Designing a minibinder for a DUF4304 domain-containing protein

The target surface covered by this binder combines a patch of β-sheet, the loops around it and a few short stretches of helix, offering aromatic side chains, polar groups and exposed backbone. The target is a DUF4304 domain-containing protein from the Bacteroidota/Chlorobiota group, and the binder has 90 residues. All structures and binding outcomes here are computed, not measured.

Target sequence: MNQIKALYKYLISYFKNDWKFKDYPLKTWNNQNAEIDELKFGASFTNWTMFVAHGNRKEVAIDNLKIQFKDYKAKNDVLPRPGKKVPIQYAESTEIEKYEDIAIDFFDEIIEMDYFSCFISDHSSLHEFDIDTLEAVEKIKSKYHIELDEDLILVDIFKQIKFASA

Starting binder: RRLTELELLQAALNFASALANRLGLDPDSDLTTEVDDPDEVTVTLAYEDAEIEAVAVQTDDEGTVSLSYTIYDEDGDPIQRGKHEVEIPD

Modelled complex:
Amino acid sequence: MNQIKALYKYLISYFKNDWKFKDYPLKTWNNQNAEIDELKFGASFTNWTMFVAHGNRKEVAIDNLKIQFKDYKAKNDVLPRPGKKVPIQYAESTEIEKYEDIAIDFFDEIIEMDYFSCFISDHSSLHEFDIDTLEAVEKIKSKYHIELDEDLILVDIFKQIKFASA
Amino acid sequence: RRLTELELLQAALNFASALANRLGLDPDSDLTTEVDDPDEVTVTLAYEDAEIEAVAVQTDDEGTVSLSYTIYDEDGDPIQRGKHEVEIPD
Repeated sequence: MNQIKALYKYLISYFKNDWKFKDYPLKTWNNQNAEIDELKFGASFTNWTMFVAHGNRKEVAIDNLKIQFKDYKAKNDVLPRPGKKVPIQYAESTEIEKYEDIAIDFFDEIIEMDYFSCFISDHSSLHEFDIDTLEAVEKIKSKYHIELDEDLILVDIFKQIKFASA
Repeated sequence: RRLTELELLQAALNFASALANRLGLDPDSDLTTEVDDPDEVTVTLAYEDAEIEAVAVQTDDEGTVSLSYTIYDEDGDPIQRGKHEVEIPD
């Protein structure tokens, strides 16, 4: 359903060189029993959840999402491919995304969470997740055979994993 | 600058909605909002198979918000938690 539309937009995106709002897989929903009118309806893109907008009508939520998209496009030279799954972004994530293959495996095995269902940034650390960090450190050392800094910043860990495997 | 209650509610709801969307939960939700004080709000999105609770706490006057969340399964057991800080732009 929503993922089918996302796949369609993803495939069509290869025949375009400039992606606009309508090229992205739009998703809308109703927040039932919302006490505040501005929160009744939501809009976002399937697989790219960085932008979430709300409004008192579906059309208002969509218009607010368009504003966010236009602002983002004006500030960024590169847009994610329509329909492609992107981690949940809330801050700068350019560096950590360079290590996505490592990150997916690391989240699955060490953190035991889906990488794409977590909030990810270039400053993310193991301390941000509700896990036993001492146990996680032992798993990391055992699996990847690397030395860890005390701050446990994910980007730095992924860089060390990549270096150790080269 | 300090965020309003509505801005804090929107931040918490946007985080919870992003999680719900990524998890493929049904598009419509039952939304509950709670304002404990001007600097701390809670939103809860209830779905048939899951519930997402997000708390937004304003930590300073520069628009920095501490966003924490818990995902509960259909039995009410927590299955994922996280806490993150973000600066909300004007």

At the start, the binder's first helix lies against target Trp29, Val52, His54 and Phe119. Binder residues 28 to 31 run from a loop into the first strand, alongside target Asn30 to Ala34, and the fifth strand reaches target Tyr90 and Glu128. Each round makes replacements in the baseline, the best design so far, and is compared with it.

Problem 1. Would Asp28→Tyr + Leu45→Tyr be predicted to bind less well than the baseline?

Solution. Yes, far less well. Binder Asp28 hydrogen bonds to the backbone of target Asn30, whereas Tyr28 only rests against target Gln32. Binder Ser29 also loses its backbone bond to Asn30. In the second strand, Tyr45 turns a glancing contact with target Asn31 into packing and a hydrogen bond. The disturbed loop may outweigh that gain, but neither replacement is tested alone. Both are dropped.

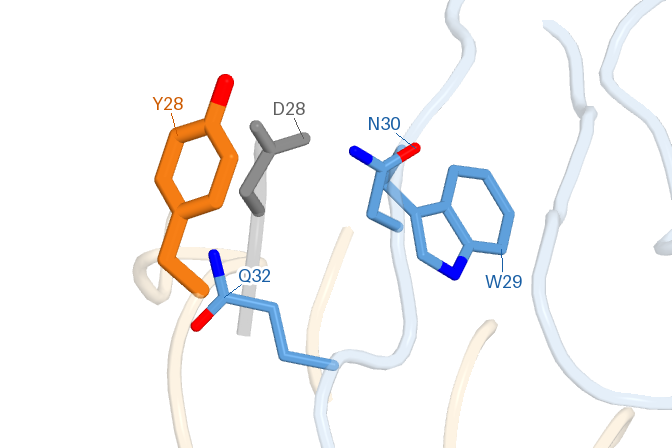
Asp28→Tyr near target Trp29, Asn30 and Gln32, with the old side chain gray, the new one orange and target residues blue. In every panel, a dashed line is a polar contact in that particular model; only those that persist from model to model count as bonds in the text.

Problem 2. Does Asp28→Asn + Leu31→Phe hurt or help predicted binding?

Solution. It hurts greatly, and the baseline stays. Binder Asn28 keeps the bond to target Asn30's backbone. Binder Phe31 contacts target Asn31 and Ala34 as leucine does, but loses the backbone pairing with Gln32. Binder Ser17 also leaves target Trp29. The larger ring may push the strand out of line, though the lost charge at 28 could also matter.

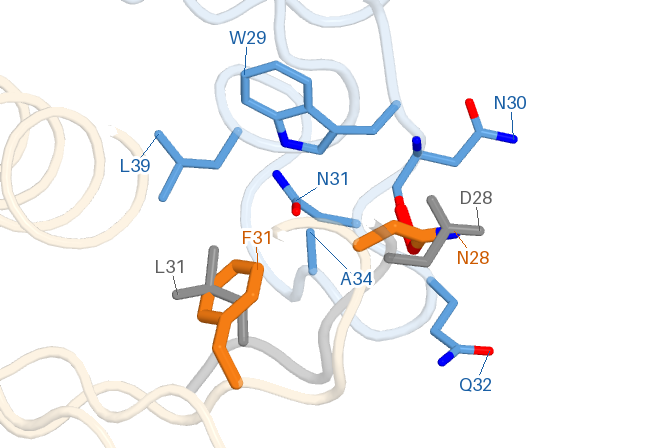
Asp28→Asn + Leu31→Phe beside target Trp29, Asn30, Asn31, Gln32 and Ala34.

Problem 3. Is Phe15→Met + Leu19→Glu worth pursuing for binding?

Solution. Not for binding, which is predicted to stay about the same. In the first helix, Phe15 touches target Tyr90 and Phe119, and Leu19 touches Phe119. Met15 finds no lasting partner, while Glu19 hydrogen bonds to Tyr90. Binder Arg22 loses its bonds to the target backbone, but binder Ser17, Asn21 and Arg81 gain contacts, which may compensate. The pair is set aside.

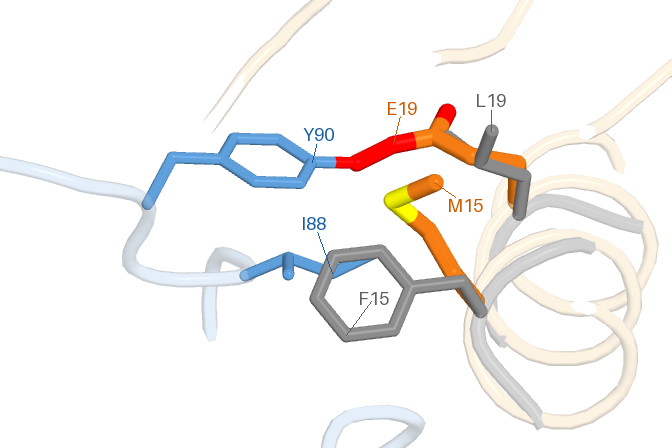
Phe15→Met + Leu19→Glu near target Ile88 and Tyr90, with the old binder laid onto the new pose.

Problem 4. What is Ser29→Tyr likely to do to binding?

Solution. It is predicted to diminish it sharply. Binder Ser29 pairs its backbone with target Asn30 and Gln32 and hydrogen bonds to Asn31. Tyr29 keeps only the Asn31 bond, and its neighbors Asp28 and Leu31 lose their bonds to the target backbone too. A bulky ring probably keeps the two chains from lying close together. Serine stays.

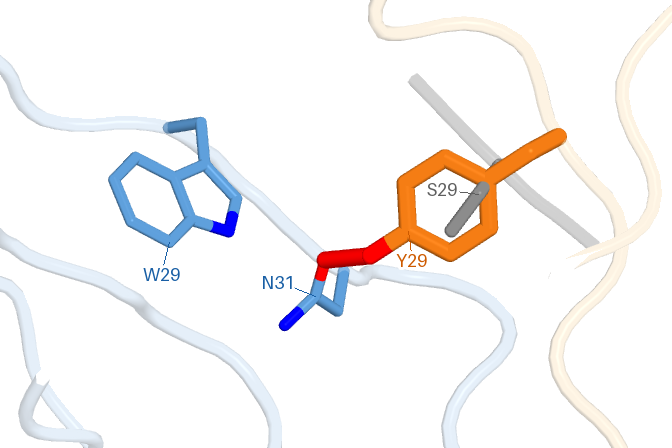
Ser29→Tyr near target Trp29 and Asn31, with the old binder laid onto the new pose.

Problem 5. Would Ser29→Pro be expected to bind less well than the baseline?

Solution. No, it is predicted to bind better. Proline has neither a backbone NH nor a hydroxyl, and it gives up the bonds to target Asn30 and Asn31 while keeping the pairing with Gln32. Binder Asp28 gains a backbone bond to Gln32, and binder Ser17 and Asn21 reach target Val52 and Thr49. A compact, nonpolar residue may seat this loop better. The Pro29 design becomes the baseline.

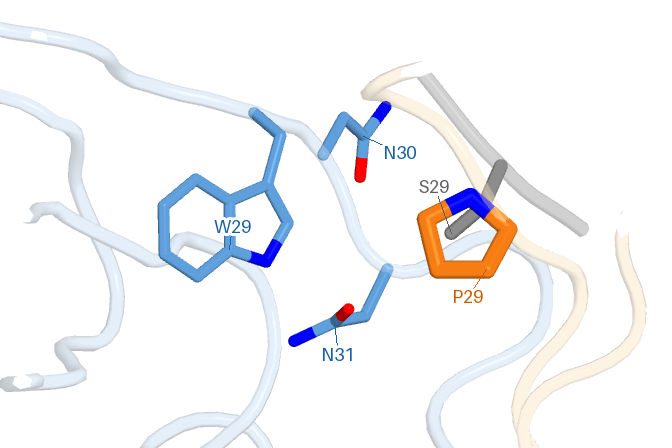
Ser29→Pro beside target Trp29, Asn30 and Asn31.

Problem 6. Does Val86→Glu hurt or help predicted binding?

Solution. Neither. Binder Val86, in the fifth strand, leans on target Tyr90, while glutamate makes no consistent contact. That small hydrophobic contact seems dispensable, and the baseline stays.

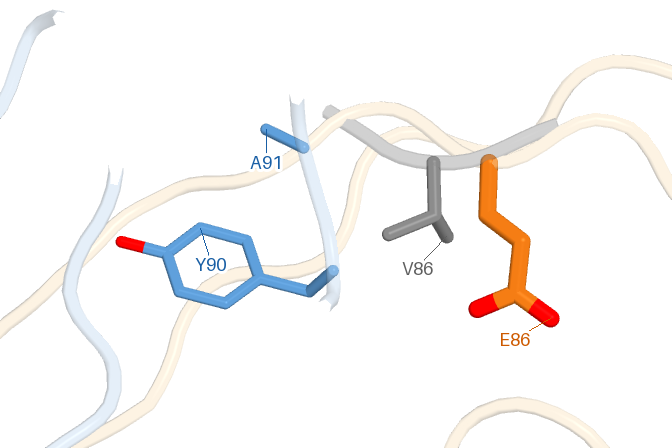
Val86→Glu near target Tyr90 and Ala91.

Problem 7. Is Arg22→Lys worth pursuing for binding?

Solution. No, predicted binding is essentially unchanged. From the first helix, Arg22 hydrogen bonds to the backbone of target Val86 and Phe116 and lies against Ile88, Phe116 and Ser117. Lysine, also long and positive, preserves all this and adds contacts with Thr49 and Pro87. It appears to do the same job, and is not kept.

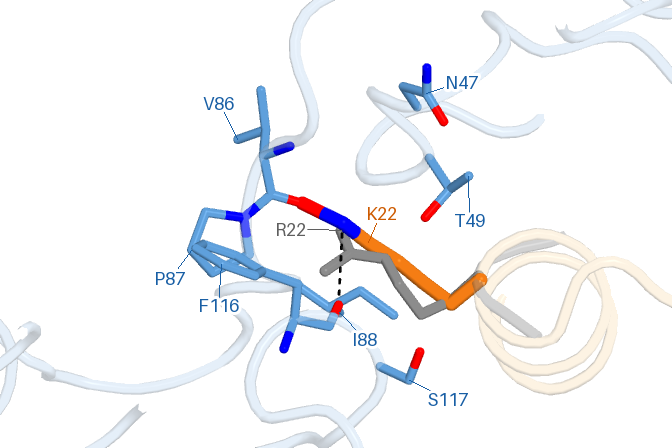
Arg22→Lys among target Thr49, Val86, Pro87, Ile88, Phe116 and Ser117.

Problem 8. What is Pro29→Val likely to do to binding?

Solution. Likely nothing, by the prediction. Binder Val29 keeps the pairing with target Gln32, restores the one with Asn30 and touches Asn31, while binder Asp28 loses its bond to Gln32. Valine is also compact and nonpolar, so proline's ring does not seem essential. Proline nonetheless stays.

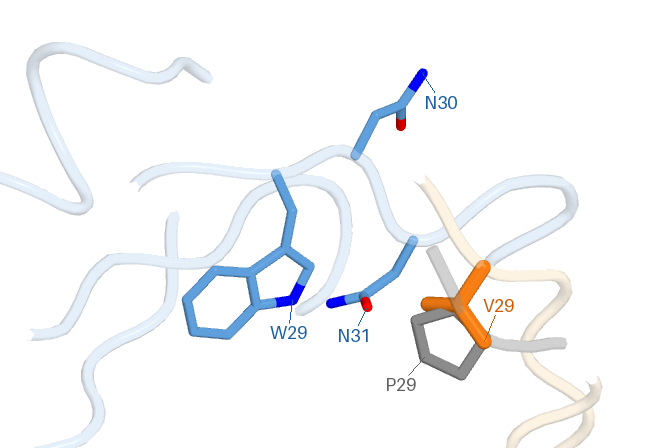
Pro29→Val beside target Trp29, Asn30 and Asn31.

Problem 9. Would Leu19→Ile be predicted to bind less well than the baseline?

Solution. No, about as well. Both side chains reach from the first helix to target Phe119, a contact that seems indifferent to where the chain branches. Leucine remains.

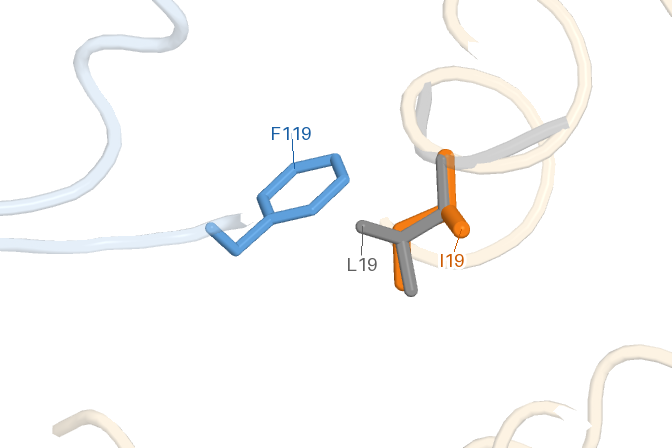
Leu19→Ile next to target Phe119.

Problem 10. Does Leu6→Ile hurt or help predicted binding?

Solution. Neither. Near the start of the first helix, leucine touches target Glu38, and isoleucine touches Ile36 instead. A hydrophobic partner looks more suitable, but this swap and a few shifts elsewhere bring no net gain. The baseline holds.

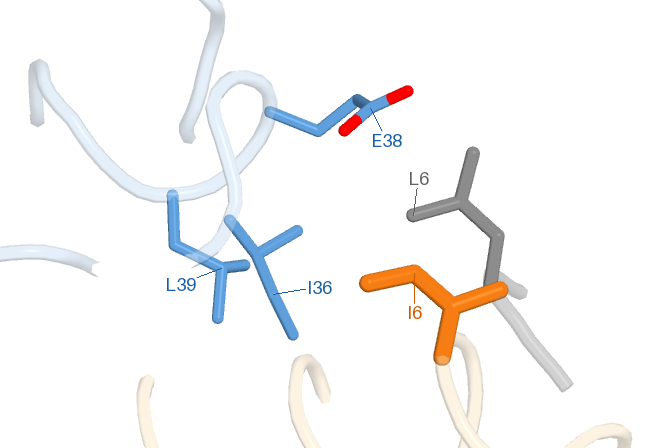
Leu6→Ile near target Ile36, Glu38 and Leu39.

Problem 11. Is Arg22→Leu + Arg81→Glu worth pursuing for binding?

Solution. Not on this prediction, which is about level with the baseline. Leu22 cannot make arginine's side-chain hydrogen bonds and settles against target Ser117, Cys118 and Phe119. In the fifth strand, Arg81 only grazes target residues 128 to 130, whereas Glu81 pairs its backbone with Glu128, and binder Ile79 pairs with Asp130. These gains may offset the losses. Neither replacement is carried forward.

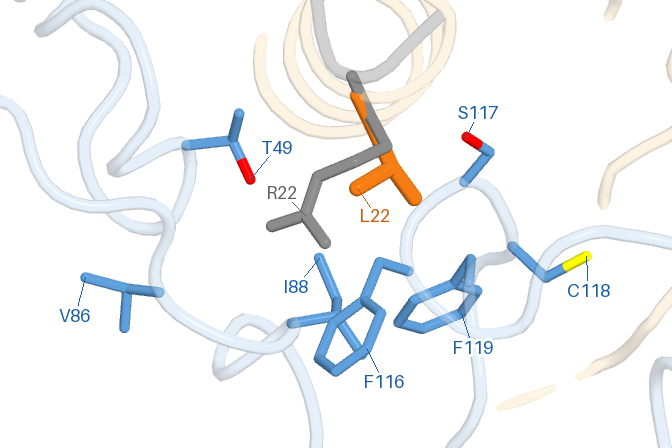
Arg22→Leu among target Val86, Ile88, Phe116, Ser117, Cys118 and Phe119.

Problem 12. What is Arg22→Tyr + Leu31→Tyr likely to do to binding?

Solution. It is predicted to diminish it. Tyr22 trades the bonds to target Val86 and Phe116 for contacts with Lys85 and Pro87, still touching Ile88. Binder Tyr31 retains all of leucine's contacts, but binder Asn14 loses its bond to the backbone of target Val52. Either ring might displace the helix, and the pair does not tell us which. Both are discarded.

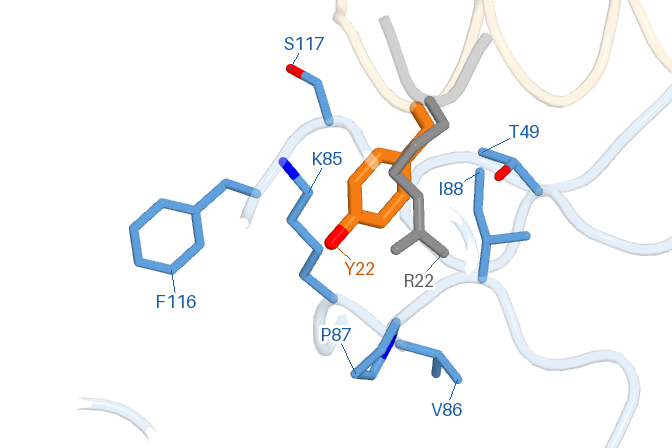
Arg22→Tyr among target Lys85, Val86, Pro87, Ile88 and Phe116.

Problem 13. Would Pro29→Thr be expected to bind less well than the baseline?

Solution. Yes, less well. Like valine, binder Thr29 pairs with target Asn30 and Gln32, touches Asn31 and costs binder Asp28 its bond to Gln32. Here binder Ser17 also leaves target Val52. The contacts at 29 do not explain the difference, but threonine has a hydroxyl where valine has a methyl, suggesting a preference for nonpolar side chains. Proline stays.

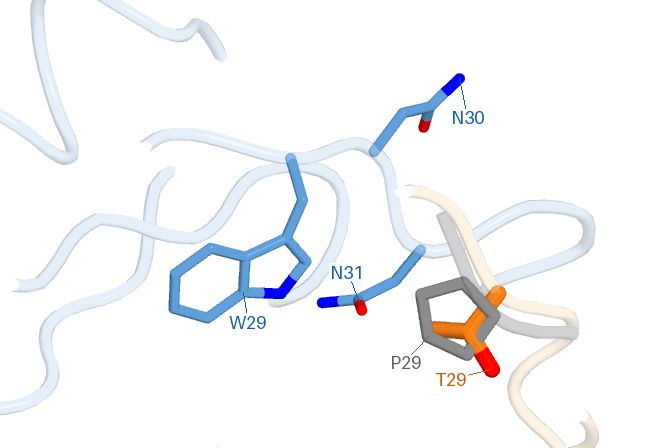
Pro29→Thr beside target Trp29, Asn30 and Asn31.

Problem 14. Does Leu23→Lys hurt or help predicted binding?

Solution. Neither. Leu23, in the first helix, just brushes target Ser117. Lysine makes fuller contact but forms no salt bridge, so its charge probably has little to contribute. It is not adopted.

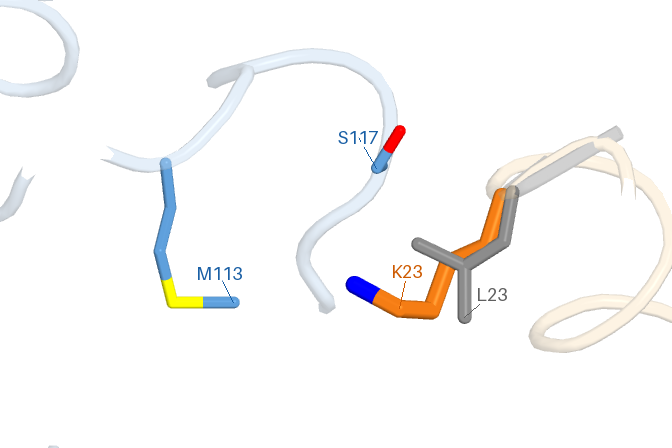
Leu23→Lys near target Met113 and Ser117.

Problem 15. Is Asp30→Asn worth pursuing for binding?

Solution. No, predicted binding hardly moves. At binder position 30, in the first strand, both residues touch and hydrogen bond to target Asn33, so the charge seems unnecessary. A few contacts lapse elsewhere without evident cost, and aspartate remains.

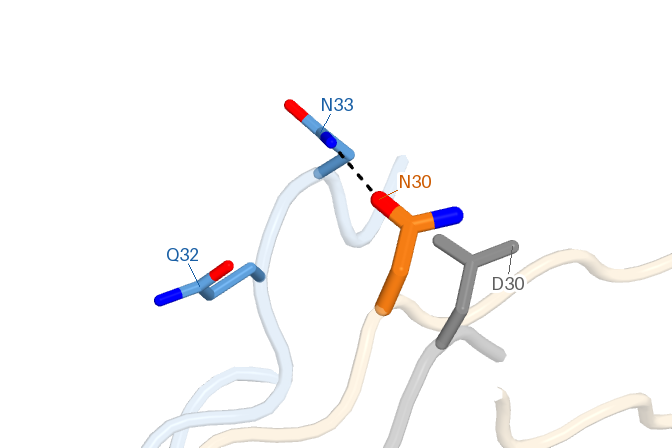
Asp30→Asn beside target Gln32 and Asn33.

Problem 16. What is Arg22→Asp + Glu85→Tyr likely to do to binding?

Solution. It is predicted to enhance it. Asp22 gives up arginine's bonds to the target backbone, keeps touching Ile88 and forms a salt bridge with target Lys85. In the fifth strand, binder Glu85 scarcely reaches target Ala91, whereas Tyr85 lies against it and hydrogen bonds to Ser121 and Ser124. The pose shifts, parting binder Ser17, Leu19 and Asn21 from target Val52, Phe119 and Trp29, respectively. Both the charge pair and the polar-tipped ring are plausible sources of the gain, and neither is isolated. This becomes the baseline.

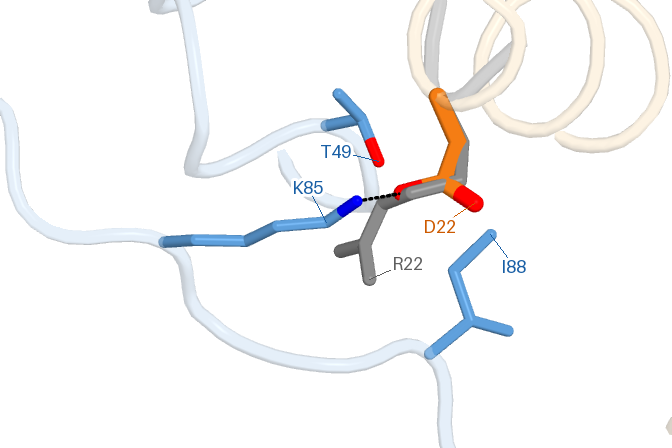
Arg22→Asp near target Thr49, Lys85 and Ile88, with the old binder laid onto the new pose.

Problem 17. Would Leu13→Ala + Asp30→Ser be predicted to bind less well than the baseline?

Solution. No, about as well. In the first helix, Ala13 keeps leucine's contact with target Leu39 but loses His54. Binder Ser30 still hydrogen bonds to target Asn33, and binder Leu31 now reaches Leu39, perhaps making up for the smaller side chains. The baseline stands.

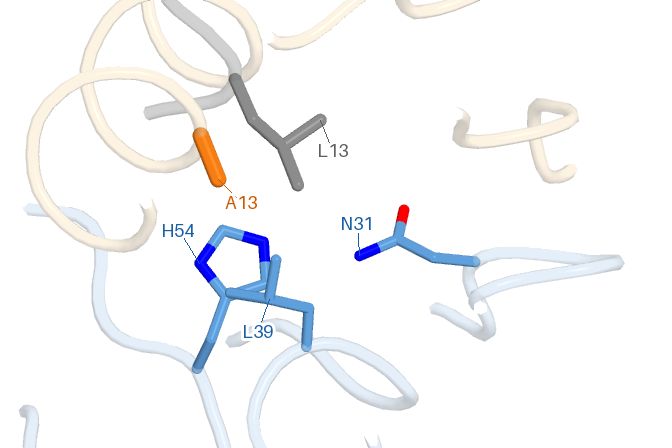
Leu13→Ala near target Asn31, Leu39 and His54.

The best design overall comes from round 16. It carries Arg22→Asp + Ser29→Pro + Glu85→Tyr and is predicted to bind better than the start, with a confidently modelled interface.

Final binder: RRLTELELLQAALNFASALANDLGLDPDPDLTTEVDDPDEVTVTLAYEDAEIEAVAVQTDDEGTVSLSYTIYDEDGDPIQRGKHYVEIPD

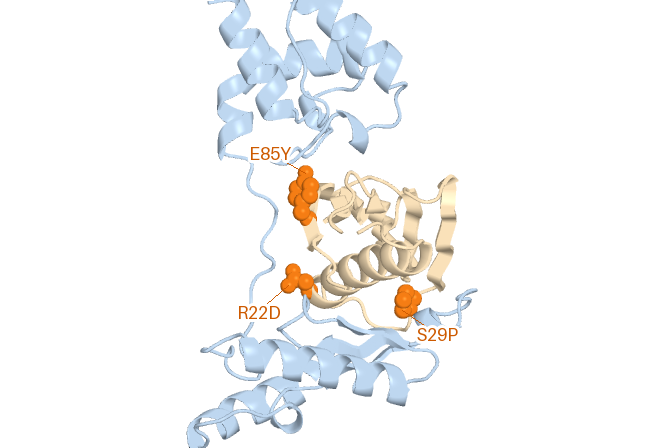
The whole final complex, with the target pale blue, the binder pale orange and side chains that differ from the start as orange spheres.

The predictions favor a binder whose residues 28 to 31 lie closely along target Asn30 to Ala34, with backbone pairing to Gln32. Position 29 does best with compact, nonpolar proline or valine. Position 30 accepts small polar residues that hydrogen bond to target Asn33. Asp28 and Leu31 are best kept, since every pair of replacements involving either is predicted to bind worse, although none isolates them.

On the other side of the interface, the predictions favor Asp22 facing target Lys85, together with binder Tyr85 reaching target Ala91, Ser121 and Ser124. The final model also has binder Asn14 and Asn21 hydrogen bonding to target His54 and Lys27, Phe15 and Ala18 against target Met50, and Lys83 in a salt bridge with target Glu128, though these roles are not tested individually. Binder positions 6, 13, 15, 19, 23, 81 and 86 tolerate the replacements tried without predicted gain. The things to avoid are tyrosine or threonine at 29, aromatic bulk at 28 or 31 in the combinations tried, and changes that pull this segment away from the target's backbone.